Substitutions in a minibinder against a muconolactone isomerase domain-containing protein

Target, a muconolactone isomerase domain-containing protein from Portibacter (possibly one domain of it): MEDNRQYMVEFDVYYQIDGEFESKIPSQRDAISRLFAQGKLLSYSLSKERTKLWGVFLVSSESELIQLIEKLPLTRFMDYDYNELLFHNGLSLIPTMSLN

Starting binder: SNDERIIRLAEELVEMLEEADNIPEEERQMYIEKLREYIALVRSGEPVPKKSKMRILALLFVMYENAGNIFKSPEDVERFKEVLKELNKSL

Here is the predicted structure of the unmutated complex.
């Protein structure tokens, strides 16, 4: 059965000056927009101090979750952990995340 | 030691921010305060918490991206950016 499984993902963000991090911010934004458009991402939040990102993903399997996360341009600058959710309730009006 | 290098570089940033000429006072003081908090953590000799390291990295990135809004002189902007890069490398 192709269920829609929901995961809360918590990312620890390690910002870097110069090099690959900065150059990949636009592609990260694009990748996040595509995940929203595909219905694979339901919410995306950045802490005020920019140290934590939270995302609620809607996927068919844990394997798909990992594949989506590992394709994100900035994942190598982050540690992440996840928990499958019993439920997720929220308003559809979610602020757009910016790493800048 | 690397800790001594971190402290020197962060203190240099504080000194430069004390002379910043293109930034609102509240924002300037916020940067100085956060740098001094990090300096105090390193000076304590205790392991710096992971969350504190992530915070200072984010702060350095924000200052780097906005250096043109901190100093008027291109020379001061480039000097500030260079110290930020050196501190980032040391973290």
């Amino acid at each position: 059965m192709e269920d829609n499984r929901q995961y809360m993902v918590e990312f620890d963000v390690y910002y870097q000056i110069d090099g690959e991090f900065e150059s990949k911010i636009p592609s990260q934004r694009d990748a996040i927009s595509r995940l929203f458009a595909q219905g694979k991402l339901l919410s995306y939040s950045l802490s005020k101090e920019r140290t934590k990102l939270w995302g609620v993903f809607l996927v068919s399997s844990e394997s798909e979750l990992i594949q989506l996360i590992e394709k994100l341009p900035l994942t190598r600058f982050m540690d992440y952990d996840y928990n499958e959710l019993l439920f997720h309730n929220g308003l559809s009006l979610i602020p757009t995340m910016s790493l800048n | 030691s690397n800790d001594e290098r971190i402290i020197r570089l962060a203190e240099e940033l504080v000194e430069m921010l004390e002379e910043a000429d293109n930034i609102p006072e509240e924002e300037r003081q916020m940067y100085i305060e956060k740098l001094r908090e990090y300096i105090a953590l390193v000076r304590s000799g205790e392991p710096v918490p992971k969350k504190s390291k992530m915070r200072i990295l984010a702060l350095l990135f924000v200052m780097y991206e906005n250096a043109g809004n901190i100093f008027k002189s291109p020379e001061d902007v480039e000097r500030f950016k260079e110290v930020l890069k050196e501190l980032n490398k040391s973290l």

All structures and binding changes described here were predicted by computation, and none was checked by measurement.

Candidate 1. Predicted binding after V62D and E65Y remained comparable to that of the starting design, which stayed the running best. On binder helix 3, Asp62 replaced valine's packing against target Arg50 with a salt bridge. Tyr65 rested against target Glu22, removing a close pairing of negative charges. Both changes looked chemically favorable, yet together they brought no advantage.

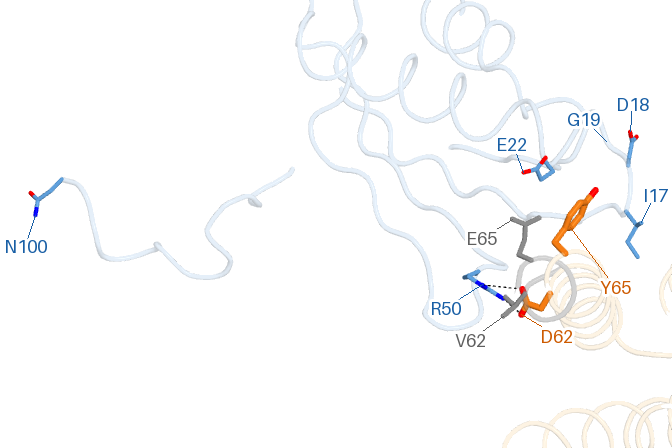
E65Y and V62D near target Glu22 and Arg50, with old side chains in gray, new ones in orange and target residues in blue. Throughout, dashed lines are the polar contacts of just the one model drawn; the description keeps to bonds found in a majority of the models.

Candidate 2. The predicted affinity conferred by M54I, L57S and F61E trailed far behind that of the running best. On binder helix 3, Met54 had lain against target Asp12, Tyr14 and Thr51, Leu57 against Tyr14, and Phe61 against Tyr15, Phe21, Glu22 and Ile25. No reliable binding mode emerged, perhaps because serine and glutamate suited this largely hydrophobic surface poorly.

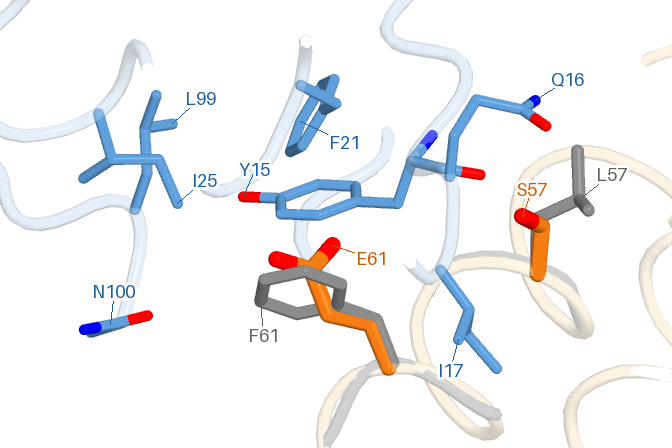
F61E and L57S with target Tyr15, Ile17, Phe21 and Ile25.

Candidate 3. When R55V, A58S and L84F were applied, predicted binding went down sharply. Binder Arg55 had contacted target Thr51 and formed a salt bridge with Glu49, whereas binder Ala58 and Leu84 had only grazed the target. The candidate could not be placed with confidence, leaving the responsible substitution unclear.

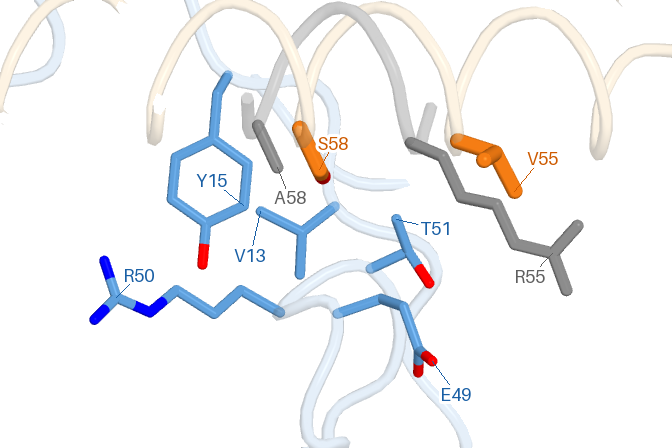
A58S and R55V with target Tyr15, Glu49, Arg50 and Thr51.

Candidate 4. The predicted outcome for R55N, F61S and Y64I, compared with the running best, was a large loss. Binder Arg55 had paired with target Glu49, Phe61 had covered the patch around target Phe21, and Tyr64 had leaned on target Ile17. Shrinking all three plausibly removed too much contact surface, and no dependable complex was obtained.

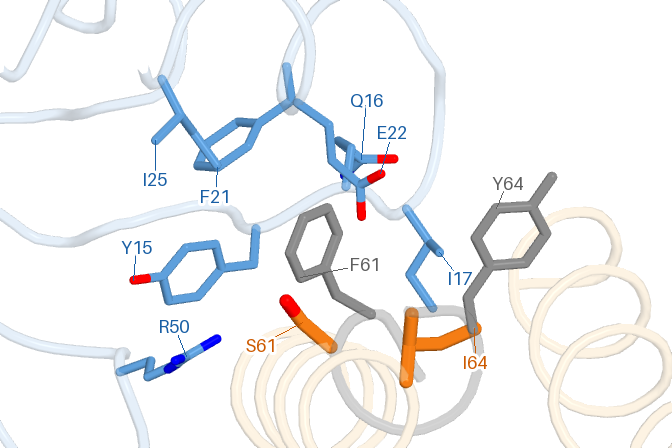
F61S and Y64I with target Tyr15, Ile17, Phe21 and Ile25.

Candidate 5. The predicted effect of F61I, Y64E and E65L, judged against the running best, was a steep reduction in binding. The binder lost its aromatic rings beside target Phe21 and Ile17, and its placement became uncertain. Keeping position 61 hydrophobic and removing the negative charge near target Glu22 were evidently insufficient in this combination.

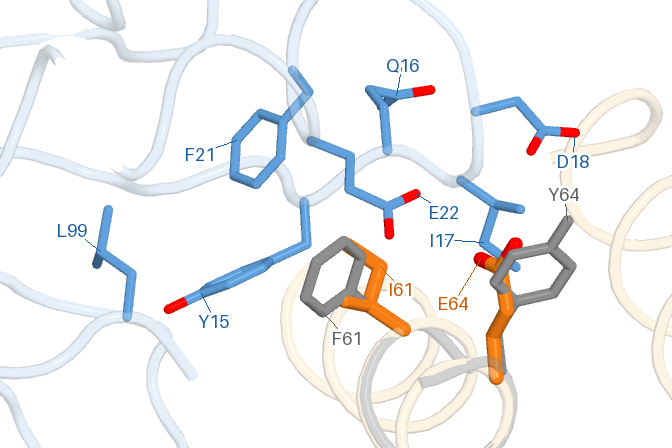
F61I and Y64E with target Tyr15, Ile17, Phe21 and Glu22.

Candidate 6. Modelled binding after K50R, K85R and N88L deteriorated greatly. Binder Lys50 had formed salt bridges with target Asp12 and Asp79 and touched Tyr14. On binder helix 4, Asn88 had contacted target Ile17, which Lys85 only brushed. No credible arrangement was found, and the old contacts did not explain so large a decline when both positive charges were retained.

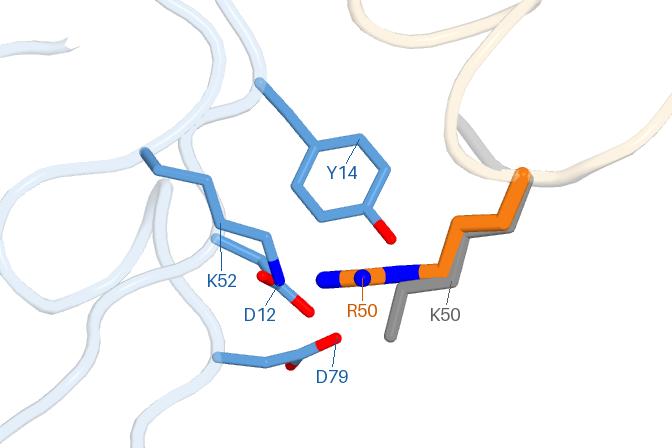
K50R with target Asp12, Tyr14 and Asp79.

Candidate 7. The expected affinity conferred by K50E, A58R and N88R trailed that of the running best. The binder docked differently, with Glu50 and Arg88 making no lasting contact. Its Arg58 lay against target Ile66, Tyr80 and Tyr82, hydrogen-bonded to the Tyr80 backbone and formed a salt bridge with Asp81. Charge reversal beside target Asp12 and Asp79 may have disfavored the original orientation.

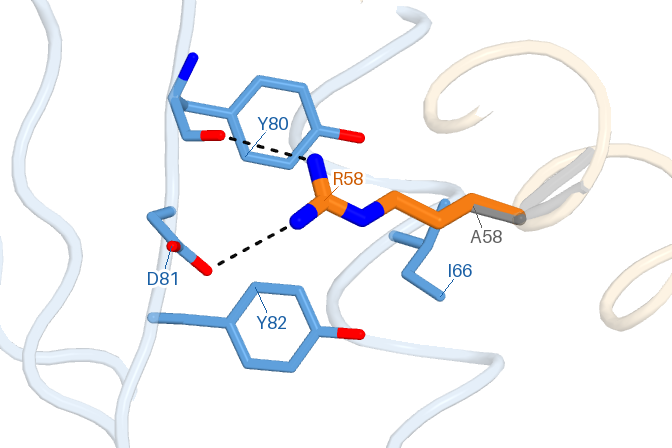
A58R with target Ile66, Tyr80, Asp81 and Tyr82.

Candidate 8. With K50H, L57I and E65P applied, predicted binding fell steeply, and no convincing complex formed. Histidine was probably a poor replacement for binder Lys50 in its salt bridges, and isoleucine altered the shape presented to target Tyr14. Proline, lacking a backbone amide hydrogen, could also have disrupted binder helix 3.

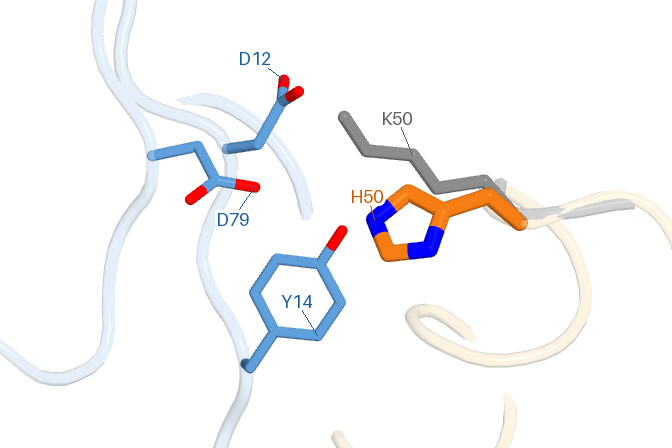
K50H with target Asp12, Tyr14 and Asp79.

Candidate 9. The computed outcome for M54N and E65H, relative to the running best, was a loss. Binder His65 hydrogen-bonded to target Glu22, but the shorter Asn54 kept only target Tyr14 and Thr51, no longer reaching Asp12. Binder Lys50 also lost its salt bridge with target Asp12, and Phe61 its contact with target Ile25. These losses apparently outweighed the new bond.

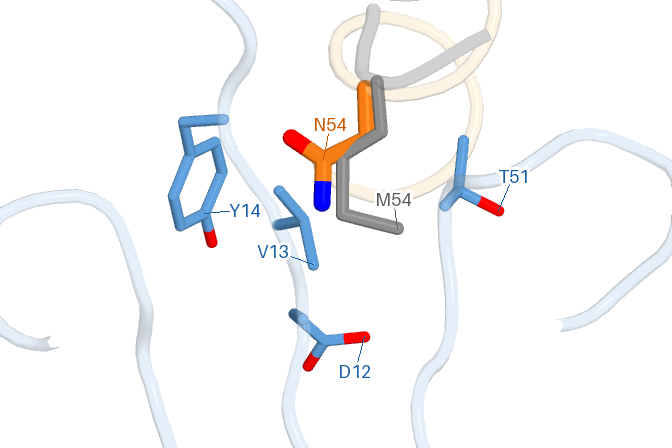
M54N with target Asp12, Val13, Tyr14 and Thr51.

Candidate 10. The predicted effect of M54R, N88Q and K89R on binding was an improvement, and this candidate became the running best. Binder Arg54 kept methionine's contacts and added packing with target Val13, a salt bridge to Asp12 and a hydrogen bond to Tyr14, despite the nearby positive Lys52. Binder Gln88 extended to target Gln16 and hydrogen-bonded to the Ile17 backbone, while Arg89 made no persistent contact. Binder Phe61 gained target Ile17, but Lys50 lost its partners. Longer side chains able to both pack and hydrogen-bond probably helped, though neither was tested alone.

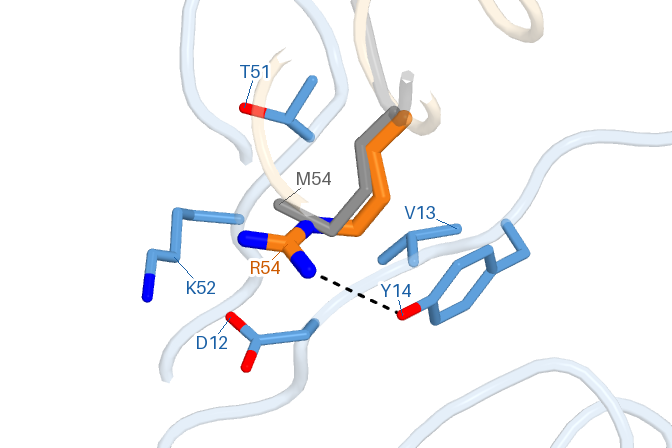
M54R with target Asp12, Val13, Tyr14, Thr51 and Lys52.

Candidate 11. Predicted binding after L41E and R55L improved, and both were carried forward. Binder Leu55 traded arginine's salt bridge with target Glu49 for packing against Glu49 and Thr51, suggesting that nonpolar contact could serve there. Position 41, on binder helix 2, engaged the target neither before nor after. Binder Lys53 gained contact with target Tyr14, while Arg54 lost its hydrogen bond to that residue.

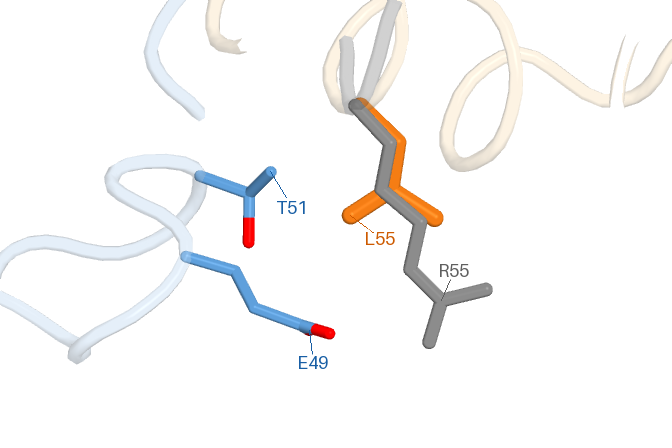
R55L with target Glu49 and Thr51.

Candidate 12. The predicted affinity conferred by K34E and V62T roughly equalled that of the running best, so neither was kept. Binder Thr62 hydrogen-bonded to target Arg50 in place of valine's packing, and Glu34, on helix 2, lost lysine's marginal contact with target Glu49. Elsewhere, gains and losses around target Tyr14, Tyr15 and Thr51 seemed to cancel.

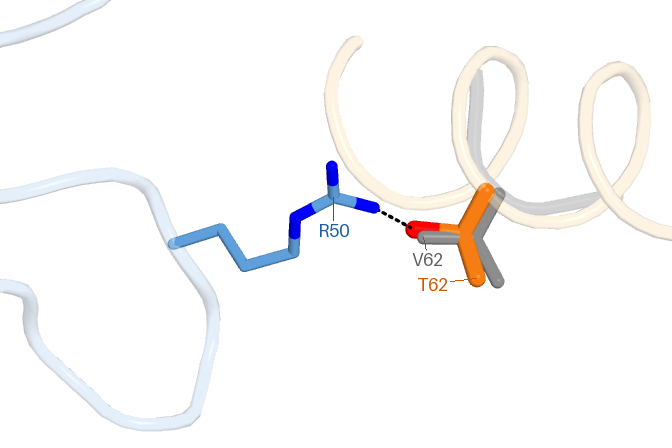
V62T with target Arg50.

Candidate 13. When L57D and L60A were applied, expected binding dropped greatly, and the binder had no well-defined position. Its Leu57 had rested on target Tyr14, while Leu60 had scarcely reached target Ile17. A short, charged side chain probably fitted poorly against the tyrosine ring, although alanine may also have weakened the binder's own packing.

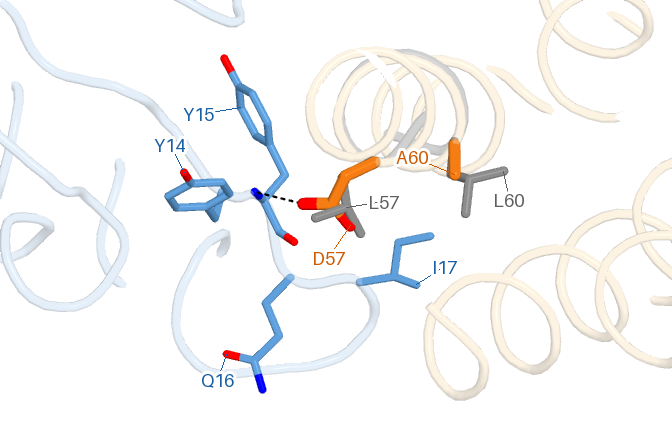
L57D and L60A with target Tyr14, Tyr15, Gln16 and Ile17.

Candidate 14. The modelled outcome for K51Q and M63L was a gain, making this the new running best. Neither position on binder helix 3 had held a steady contact, and Leu63 still did not. Gln51, however, packed against and hydrogen-bonded to target Thr51, a plausible source of the gain. Binder Arg54 regained its hydrogen bond to target Tyr14 but lost its salt bridge to Asp12, and binder Lys53 left Tyr14.

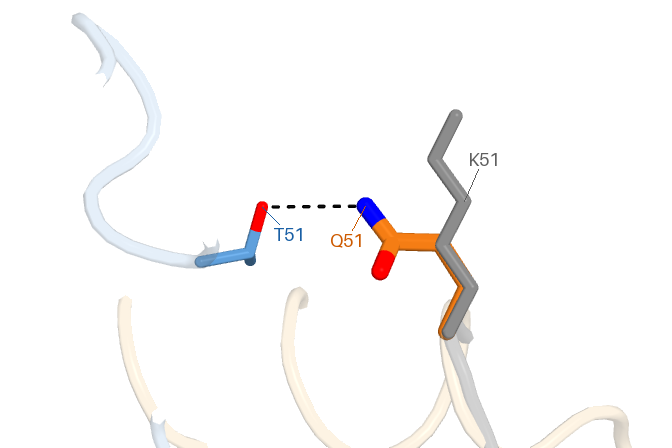
K51Q with target Thr51.

Candidate 15. The predicted effect of L57M and E65D, against the running best, was a large reduction in binding. Binder Met57 kept target Tyr14 and, along with Ala58, gained Tyr15. The shorter Asp65 no longer approached target Glu22, and binder Gln51 stopped packing against target Thr51. These modest changes did not account for the size of the decline.

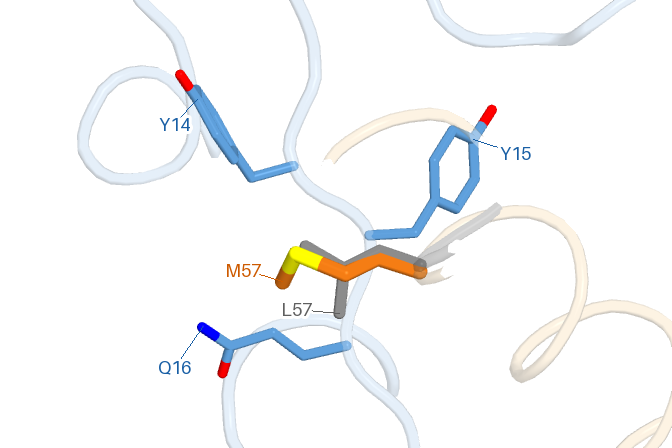
L57M with target Tyr14, Tyr15 and Gln16.

Candidate 16. Predicted binding after R54M, L55M and L84Y deteriorated severely, with no trustworthy placement. Methionine could not reproduce binder Arg54's hydrogen bond to target Tyr14, although the starting design had accommodated it. Replacing binder Leu55 beside target Glu49 and Thr51, or enlarging Leu84 near target Ile17, may also have contributed.

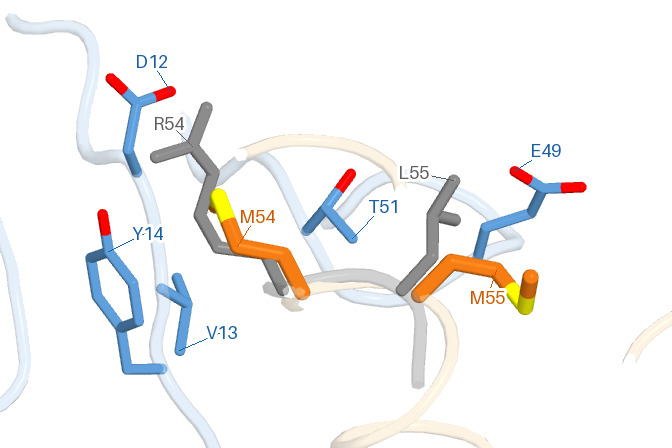
R54M and L55M with target Asp12, Tyr14, Glu49 and Thr51.

The overall best was candidate 14, carrying L41E, K51Q, M54R, R55L, M63L, N88Q and K89R. Its interface was modelled confidently, and it was predicted to bind far better than the starting design.

Final binder: SNDERIIRLAEELVEMLEEADNIPEEERQMYIEKLREYIAEVRSGEPVPKQSKRLILALLFVLYENAGNIFKSPEDVERFKEVLKELQRSL

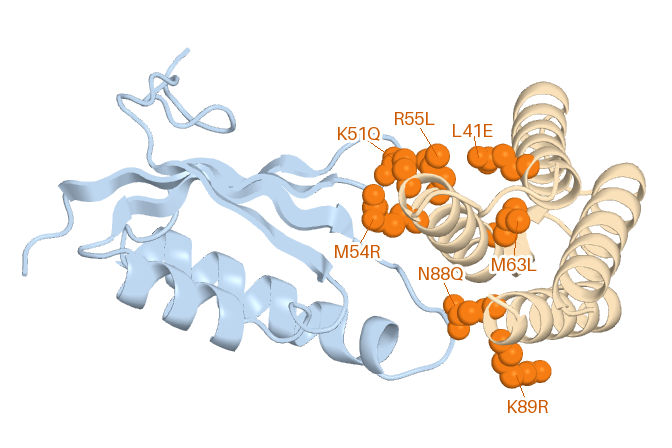
The final complex, with the target pale blue, the binder pale orange and side chains differing from the start as orange spheres.

The predictions favored a hydrophobic center on binder helix 3: Phe61 against target Tyr15, Ile17, Phe21, Glu22 and Ile25, Leu57 against target Tyr14, and Tyr64 against target Ile17. Every candidate replacing one of these fared far worse, even with another hydrophobic residue, although always alongside other substitutions.

Around that center, they favored side chains combining reach with hydrogen bonding: binder Arg54 across target Asp12, Val13, Tyr14 and Thr51, Gln51 at target Thr51, and Gln88 at the target's Ile17 backbone. Leucine suited binder position 55, beside target Glu49 and Thr51. Binder Lys34 and Lys85 supplied salt bridges to target Glu49 and Asp18 in the final model.

The predictions argued against shrinking or charging the hydrophobic center, shortening position 54, or placing proline in helix 3. Candidates with polar residues at position 62, facing target Arg50, showed no advantage, nor did those removing the negative charge at position 65 beside target Glu22.